# Antibody Fv design against a DUF3617 domain-containing protein

The target is a DUF3617 domain-containing protein from unclassified Deltaproteobacteria, and the sequence may represent only one domain. The site consists mainly of strands that mix hydrophobic and charged side chains, bordered by loops.

Target sequence: MVLAVLGSTALCNPAFPDELPSIRQGMWKFHRTVDKKTLEVTKCTSPAEDMKKQNAMLEKIGCRFSPVRKSGNTYKFTVDCSIKSPSGAAIKSRTTSVMTVESDSAYKVEIDVVTDGHTTKELLVAQRVGDCKR

Starting Fv: VH: QVQLQQWGAGLLKPSETLSLTCAVYGGLSIFYRWSWIRQPPGKGLEWIGEILFGGITNYNPSLKSRVTISVDTSKNQFSLKLSSVTAADTAVYYCARGPLGIVAGVMINWGQGTLVTVSS VL: DVVMTQSPLSLPVTPGEPASISCRSSQSLLSPDQLDYLDWYLQKPGQSPQLLIYLASNRFSGVPDRFSGSGSGTDFTLKISRVEAEDVGVYYCMQSYDNLLTFGQGTKVEIK

Modelled complex:
């Protein structure tokens, strides 16, 4: 179940406790670009709860979240991680995210990740497509 | 474009420790899982184990007592050690990685493979 | 431990014909998020494995649409609608439902 929890989350910010828009639970279609390759999944989830779980795990392993800057329906934040490797050296990463919440049933996250001077870009598009199946 | 290149000693005697290294071209990211898989000649794939960012490891129970997977961030590398080898450990060894987060559990990048032979 | 069983283990084909490979798990791979944690890999002769299908039915980027995956729970199928010469190799299913990943035995597809 540890991998299933990690696999069910979108990148998000725990600094959203009272400001998170009402995002419905249900069947959600996620479209993610990783290494210029597209991954898609449709799953039964609560994106807000998944974000809270992912953020708690990231904080536990050495990540820190910036304050969120809200402008209209966009939410901007940075996550800085310093994670100890088995050799004792820290692995450092900075993630800059722009989340756009279009409705309680649609959002996207534009993600820039800088690790060791290398920049990768990811885009997550999420859309609720119905109720979870019985 | 991410590439994985692997190397290590290809011939071992029984009781020695297998040691393989995988270099990650394109830099490390904290949002990946790092795996080792092996394939005895003419046989199928066997998952050895993985390391998640943060040092969490999961090992195949049949190998767990002999396996160590680790990361060297100063070199953008991760490694496999398998102690007390026998002829049964003769195989092609692969490193692989896959994303964490949504669509975790798949291995989207694979190394070229390294044949390790354990003599009798 | 989850055991993955493939059938058939050897599958000779003629180019242009369909092919079908079965994979059965000893326990359900369907999780509460309503995903089946079953993936398919192809290992072409002399090459490293490559991902074809993830989460039972999703084609990975660059995989031709003649490949399709289906099934749920314990029974899964990979289909090739029209086999081409480049499709020869060994096909593996793999479960990722728990943190102990398991491959099937492999199905060797070859031209007869």
């Amino acid at each position: 179940m540890v991998l299933a929890v990690l696999g069910s989350t979108a990148l998000c910010n725990p600094a959203f406790p009272d400001e998170l828009p009402s995002i419905r639970q249900g069947m959600w279609k996620f479209h993610r670009t990783v290494d210029k390759k597209t991954l898609e999944v449709t799953k039964c989830t609560s994106p807000a709860e998944d974000m809270k779980k992912q953020n708690a795990m990231l904080e536990k392993i050495g990540c820190r979240f910036s304050p969120v800057r809200k402008s209209g329906n966009t939410y901007k934040f940075t996550v800085d991680c310093s994670i100890k490797s088995p050799s004792g050296a820290a692995i450092k990463s900075r993630t800059t995210s722009v989340m756009t919440v279009e409705s309680d049933s649609a959002y996207k996250v534009e993600i820039d990740v800088v690790t060791d001077g290398h920049t990768t870009k990811e885009l997550l598009v999420a859309q609720r497509v119905g109720d979870c199946k019985r | 474009q991410v590439q994985l290149q692997q190397w290590g000693a290809g011939l071992l005697k029984p009781s020695e420790t297998l040691s393989l290294t995988c270099a990650v071209y394109g830099g490390l990211s904290i949002f990946y899982r790092w795996s080792w898989i092996r394939q005895p000649p003419g046989k199928g794939l066997e998952w050895i184990g993985e390391i998640l960012f943060g040092g969490i490891t999961n090992y195949n129970p049949s190998l767990k007592s002999r396996v160590t997977i680790s990361v060297d961030t100063s070199k953008n590398q991760f490694s496999l050690k398998l102690s007390s080898v026998t002829a049964a450990d003769t195989a092609v060894y692969y490193c692989a990685r896959g994303p964490l987060g949504i669509v975790a559990g798949v291995m989207i990048n694979w190394g070229q493979g390294t044949l390790v032979t354990v003599s009798s | 431990d989850v055991v993955m069983t493939q059938s058939p283990l050897s599958l000779p084909v003629t180019p242009g014909e369909p092919a079908s490979i079965s994979c059965r798990s000893s326990q359900s791979l369907l999780s509460p998020d309503q995903l089946d944690y079953l993936d398919w890999y192809l290992q072409k002769p002399g090459q490293s494995p490559q991902l074809l299908i993830y989460l039972a039915s999703n084609r990975f980027s660059g995989v031709p649409d003649r490949f399709s995956g289906s099934g749920s729970g314990t029974d899964f199928t990979l289909k090739i609608s029209r086999v081409e010469a480049e499709d020869v190799g060994v096909y593996y299913c793999m479960q990722s439902y728990d943190n102990l990943l398991t491959f099937g035995q492999g199905t060797k597809v070859e031209i007869k």

Every structure and binding outcome here comes from computation, not experiment. Numbering is sequential along each chain, with H: and L: marking the binder's heavy and light chains; target residues have no prefix. Each round modifies the reference, the best design so far.

## Round 1

Replacing L to I at position H:28, W to F at H:34 and L to P at L:100 may leave the binder about as potent as the reference. Residue H:28 still only grazes T115, and the other two make no stable contact before or after. The pose shifts, but the reference stays.

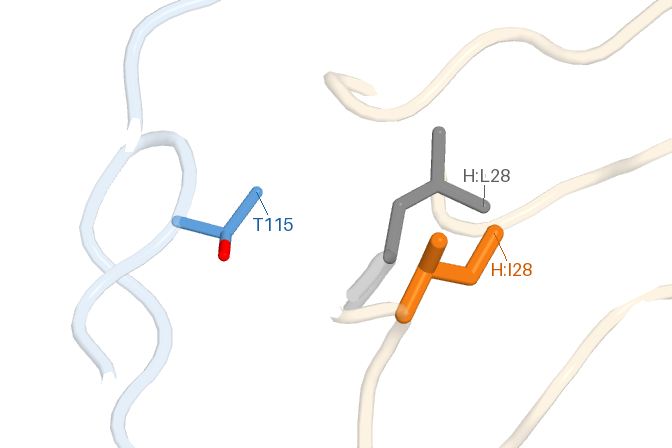
L to I at H:28 beside T115, with the old side chain gray, the new one orange and target residues blue. Each close-up shows one of several predicted models, with close polar atoms joined by dashes; the text counts only contacts that most of the models share.

## Round 2

The variant with R to K at position H:97, P to L at H:99 and L to V at H:100 is predicted to outperform the reference. In CDR-H3, H:L99 packs against R32, V34 and L39, whereas proline barely reached R32 and L39. H:V100 keeps the backbone hydrogen bond to R32, but H:K97 loses the D35 salt bridge. Better hydrophobic packing plausibly outweighs that loss, and all three replacements carry forward.

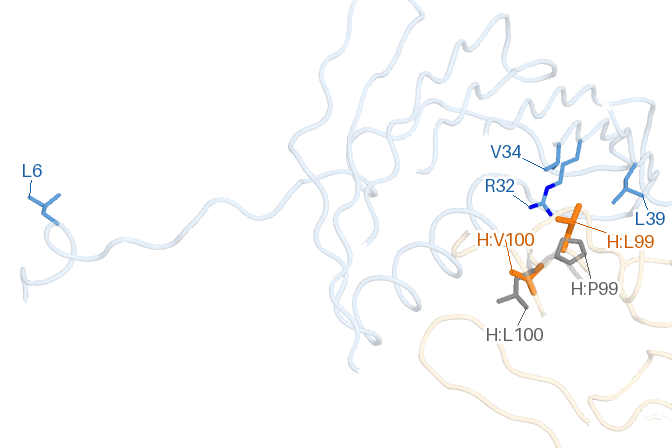
P to L at H:99 and L to V at H:100, with R32, V34 and L39.

## Round 3

Bottom line on S to F at position H:29, F to I at H:53 and Y to R at L:54: far poorer predicted binding. Previously, H:S29 lay near T115, H:F53 packed against I83 and I91, and L:Y54 engaged L39 and E40. The variant has no reliable pose, so contacts cannot identify the cause.

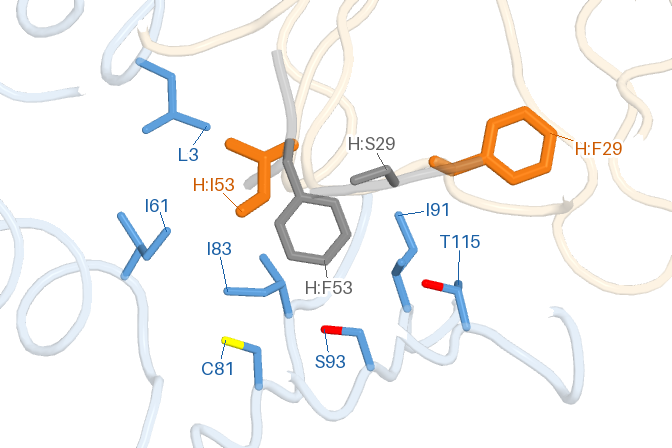
F to I at H:53 and S to F at H:29, with I83, I91 and T115.

## Round 4

Replacing L to P at position L:35, Y to R at L:54 and L to S at L:55 may render the binder far less potent than the reference. L:P35 still contacts V41 and K43, but L:R54 loses the packing on L39 and E40 and the hydrogen bond to the E40 backbone. L:S55 scarcely reaches V41. Polar replacements probably cover this partly hydrophobic strand poorly.

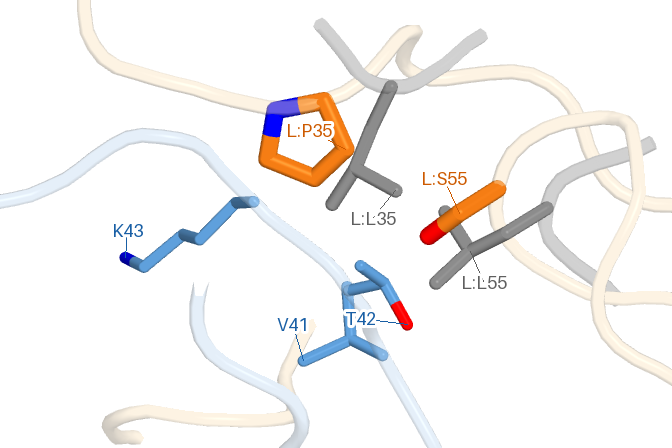
L to P at L:35 and L to S at L:55, with V41, T42 and K43.

## Round 5

Against the target, the variant with S to R at position H:29 and G to A at H:101 is predicted to perform far worse than the reference. H:R29 gains a hydrogen bond to T120, while H:101 remains peripheral. However, the pose shifts, H:L28 and H:T73 lose hydrogen bonds to T115 and D116, and H:F53 leaves I91. The new bond apparently fails to compensate.

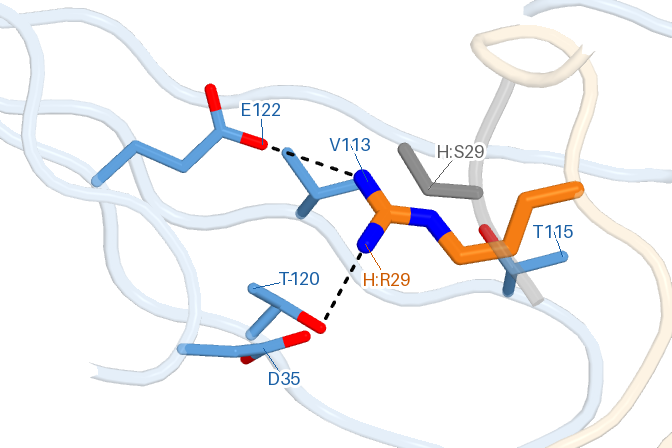
S to R at H:29, with T115, T120 and E122.

## Round 6

Bottom line on I to F at position H:102 and N to D at H:109: poorer predicted binding. H:D109 gains a salt bridge to K37. In a shifted pose, H:F102 packs against R32, L39 and V41, giving up isoleucine's F30 contact and backbone bond to K43. Neighboring H:V103 also loses F30, suggesting that the ring displaces the loop.

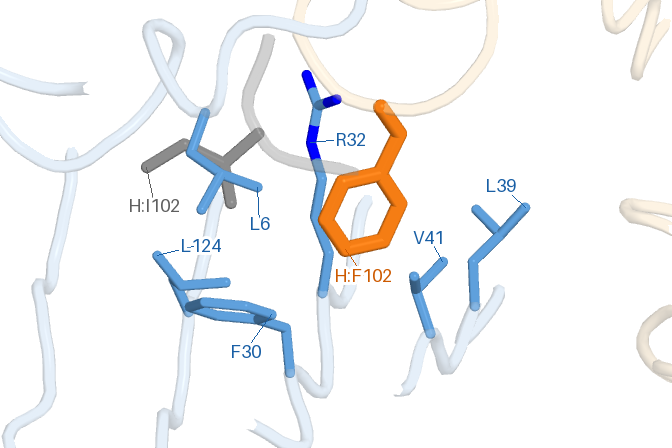
I to F at H:102, with the old binder overlaid on the new pose near F30, R32, L39 and V41.

## Round 7

Replacing S to G at position H:29, L to V at H:99 and Y to F at L:54 may render the binder far less potent than the reference. H:G29 stays peripheral, and H:V99 keeps leucine's partners. L:F54 retains its packing but, lacking a hydroxyl, loses the bond to the E40 backbone. Backbone bonds to T115, K43 and C44 also disappear, so the hydroxyl is only one candidate cause.

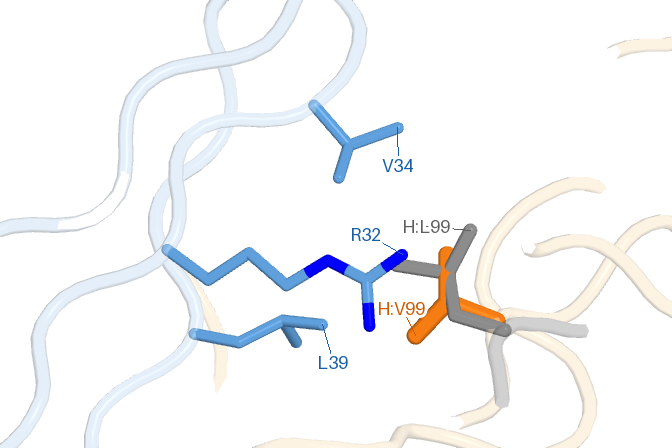
L to V at H:99, with R32, V34 and L39.

## Round 8

The variant with L to H at position H:28 and D to E at L:33 is predicted to perform on par with the reference, which stays. H:H28 trades a backbone hydrogen bond to T115 for packing. L:E33 preserves the K43 contact and the backbone pairing with C44, which need not depend on side-chain length.

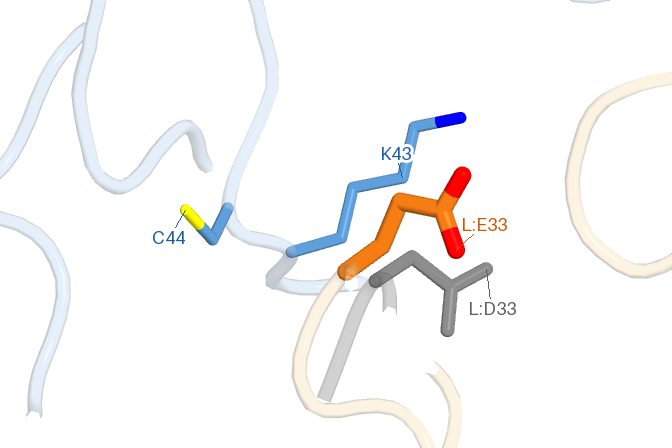
D to E at L:33, with K43 and C44.

## Round 9

Bottom line on I to W at position H:108 and Y to I at L:54: poorer predicted binding. H:W108 adds packing against V34, K37 and L39. However, L:I54 loses tyrosine's hold on L39 and E40, and H:L99 also leaves L39. The added bulk may simply displace existing contacts.

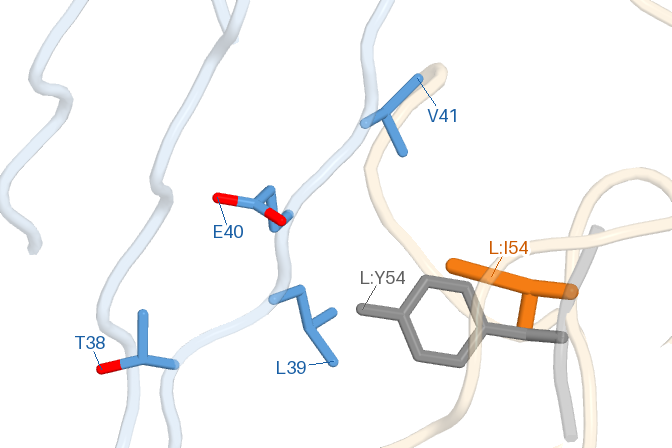
Y to I at L:54, with L39, E40 and V41.

## Round 10

Replacing F to V at position H:53 and V to T at H:103 may render the binder less potent than the reference. The pose shifts, and H:V53 loses I83 and I91. H:T103 keeps only L39, losing F30, R32 and V41. Threonine resembles valine in shape, so its hydroxyl may suit this hydrophobic patch poorly, although the smaller residue at H:53 could also be responsible.

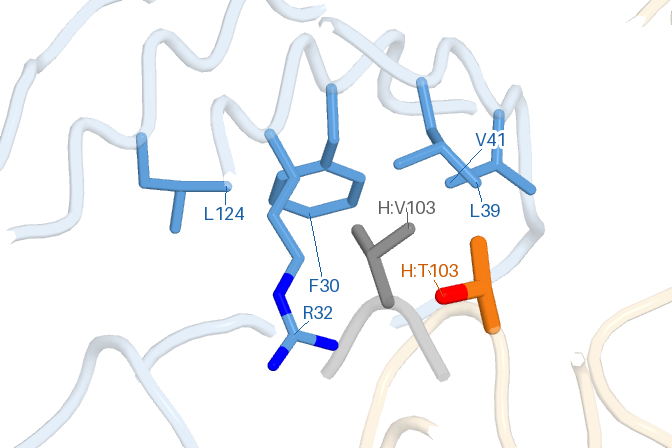
V to T at H:103, with F30, R32, L39 and V41.

## Round 11

Against the target, the variant with G to L at position H:27 and V to F at H:103 is predicted to perform worse than the reference. H:L27 loses glycine's slight contact with H118. In a shifted pose, H:F103 reaches E40 but loses F30 and the backbone bond to R32. Together with round 10, this suggests that H:103 suits a compact, nonpolar side chain.

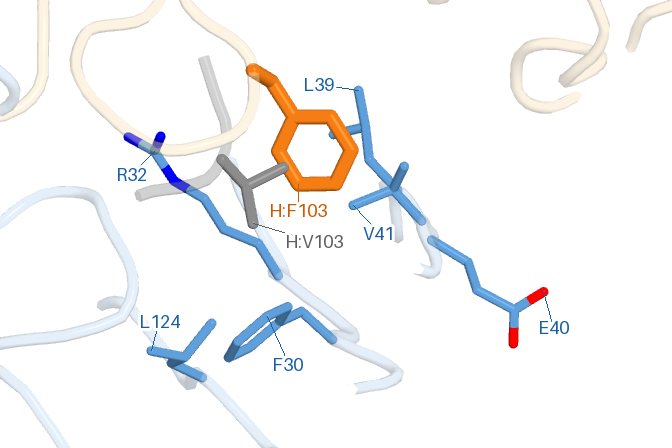
V to F at H:103, with F30, R32, L39, E40 and V41.

## Round 12

Bottom line on I to N at position H:30 and Y to L at L:54: far poorer predicted binding. The pose shifts, and H:N30 packs against I91, whereas isoleucine lay loosely near C81 and S93. L:L54 retains L39 but cannot reproduce tyrosine's hydrogen bond to E40, a likely contributor to the decline.

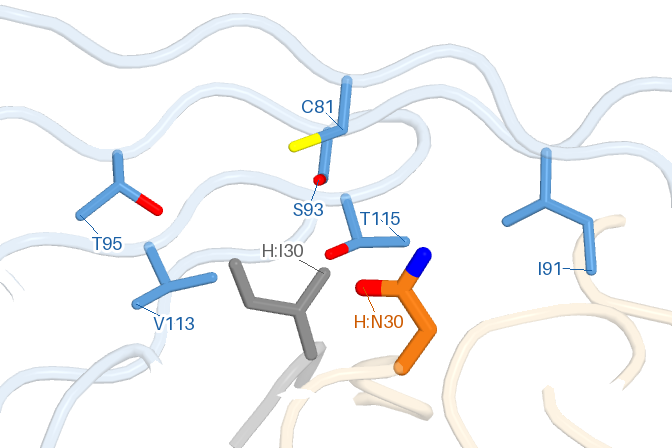
I to N at H:30, with C81, I91 and S93.

## Round 13

Replacing K to R at position H:97 and N to L at L:99 may render the binder more potent than the reference. Restoring arginine recovers the D35 salt bridge, perhaps through its longer reach. In CDR-L3, L:L99 packs against M1, where asparagine had no stable contact. The pose shifts, bringing H:V2 onto D35 and moving H:F53 off I83 and I91. Either replacement could drive the gain, and both carry forward.

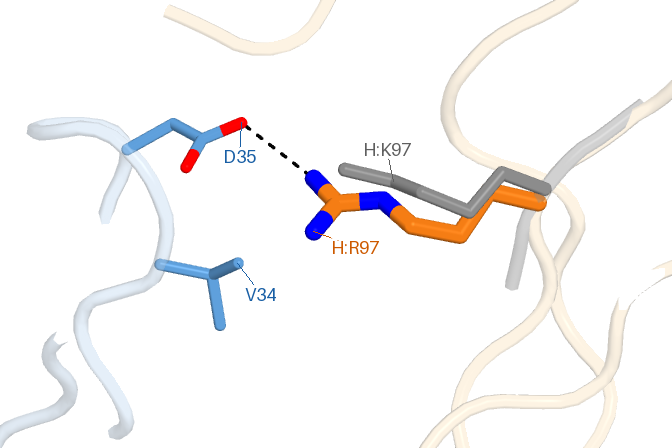
K to R at H:97, with V34 and D35.

## Round 14

The variant with G to A at position H:55 and A to D at H:104 is predicted to outperform the reference. H:A55 grazes I83 and K84 as well as P86, and H:D104 just reaches A4. These faint contacts hardly explain the gain, although new packing of H:I30 on C81 and H:I102 on R32 may help. Both replacements carry forward.

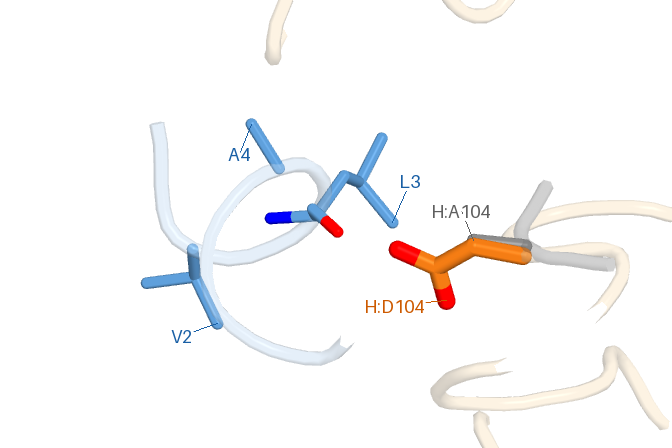
A to D at H:104, with the target's V2, L3 and A4.

## Round 15

Bottom line on G to Y at position H:101 and D to E at L:33: predicted binding essentially unaffected. H:Y101 gains packing against Q54, while H:I102 loses G7 and S8. L:E33 keeps the C44 pairing but loses the salt bridge that aspartate forms with K43 in this reference. Gains and losses may cancel, and the reference stays.

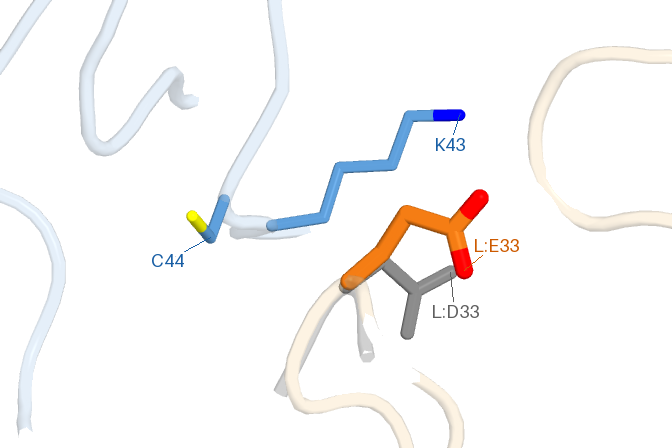
D to E at L:33, with K43 and C44.

## Final design

The best design comes from round 14. It differs from the start by H:A55, H:L99, H:V100, H:D104 and L:L99, and is predicted to bind far better, with a confidently modelled interface.

Final Fv: VH: QVQLQQWGAGLLKPSETLSLTCAVYGGLSIFYRWSWIRQPPGKGLEWIGEILFGAITNYNPSLKSRVTISVDTSKNQFSLKLSSVTAADTAVYYCARGLVGIVDGVMINWGQGTLVTVSS VL: DVVMTQSPLSLPVTPGEPASISCRSSQSLLSPDQLDYLDWYLQKPGQSPQLLIYLASNRFSGVPDRFSGSGSGTDFTLKISRVEAEDVGVYYCMQSYDLLLTFGQGTKVEIK

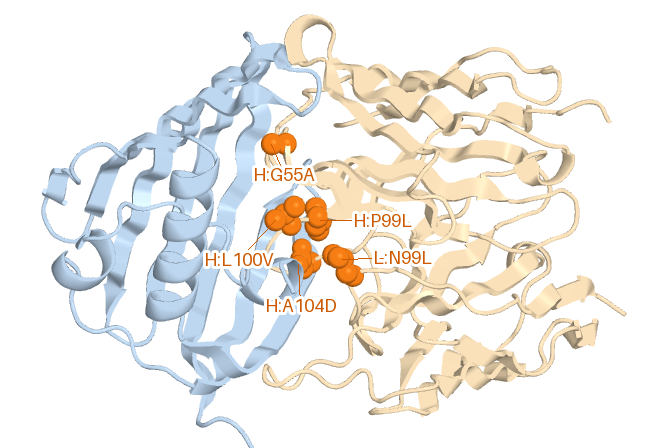
The final complex, with the target pale blue, the binder pale orange and side chains that differ from the start as orange spheres.

## What the predictions favor

Because replacements were always combined, preferences at single positions remain inferences. The predictions favor aliphatic CDR-H3 side chains over the patch formed by F30, R32, L39 and V41: leucine at H:99, isoleucine at H:102 and valine at H:103. Variants with phenylalanine at H:102 or H:103, or threonine at H:103, fare worse. At the edge, arginine at H:97 pairs with D35, and leucine at L:99 covers M1.

On the light chain, the predictions favor tyrosine at L:54, which packs against L39 and hydrogen-bonds to the E40 backbone; every variant replacing it fares worse. Leucines at L:35 and L:55 cover V41, and L:33 accepts either acidic residue beside K43 and C44.

The predictions also favor keeping serine at H:29, where variants with larger or smaller residues all fare far worse, and phenylalanine at H:53, which finally rests on M57, L58 and I61. New hydrogen bonds, salt bridges or bulky side chains are best avoided when they come at the cost of established packing and backbone hydrogen bonds.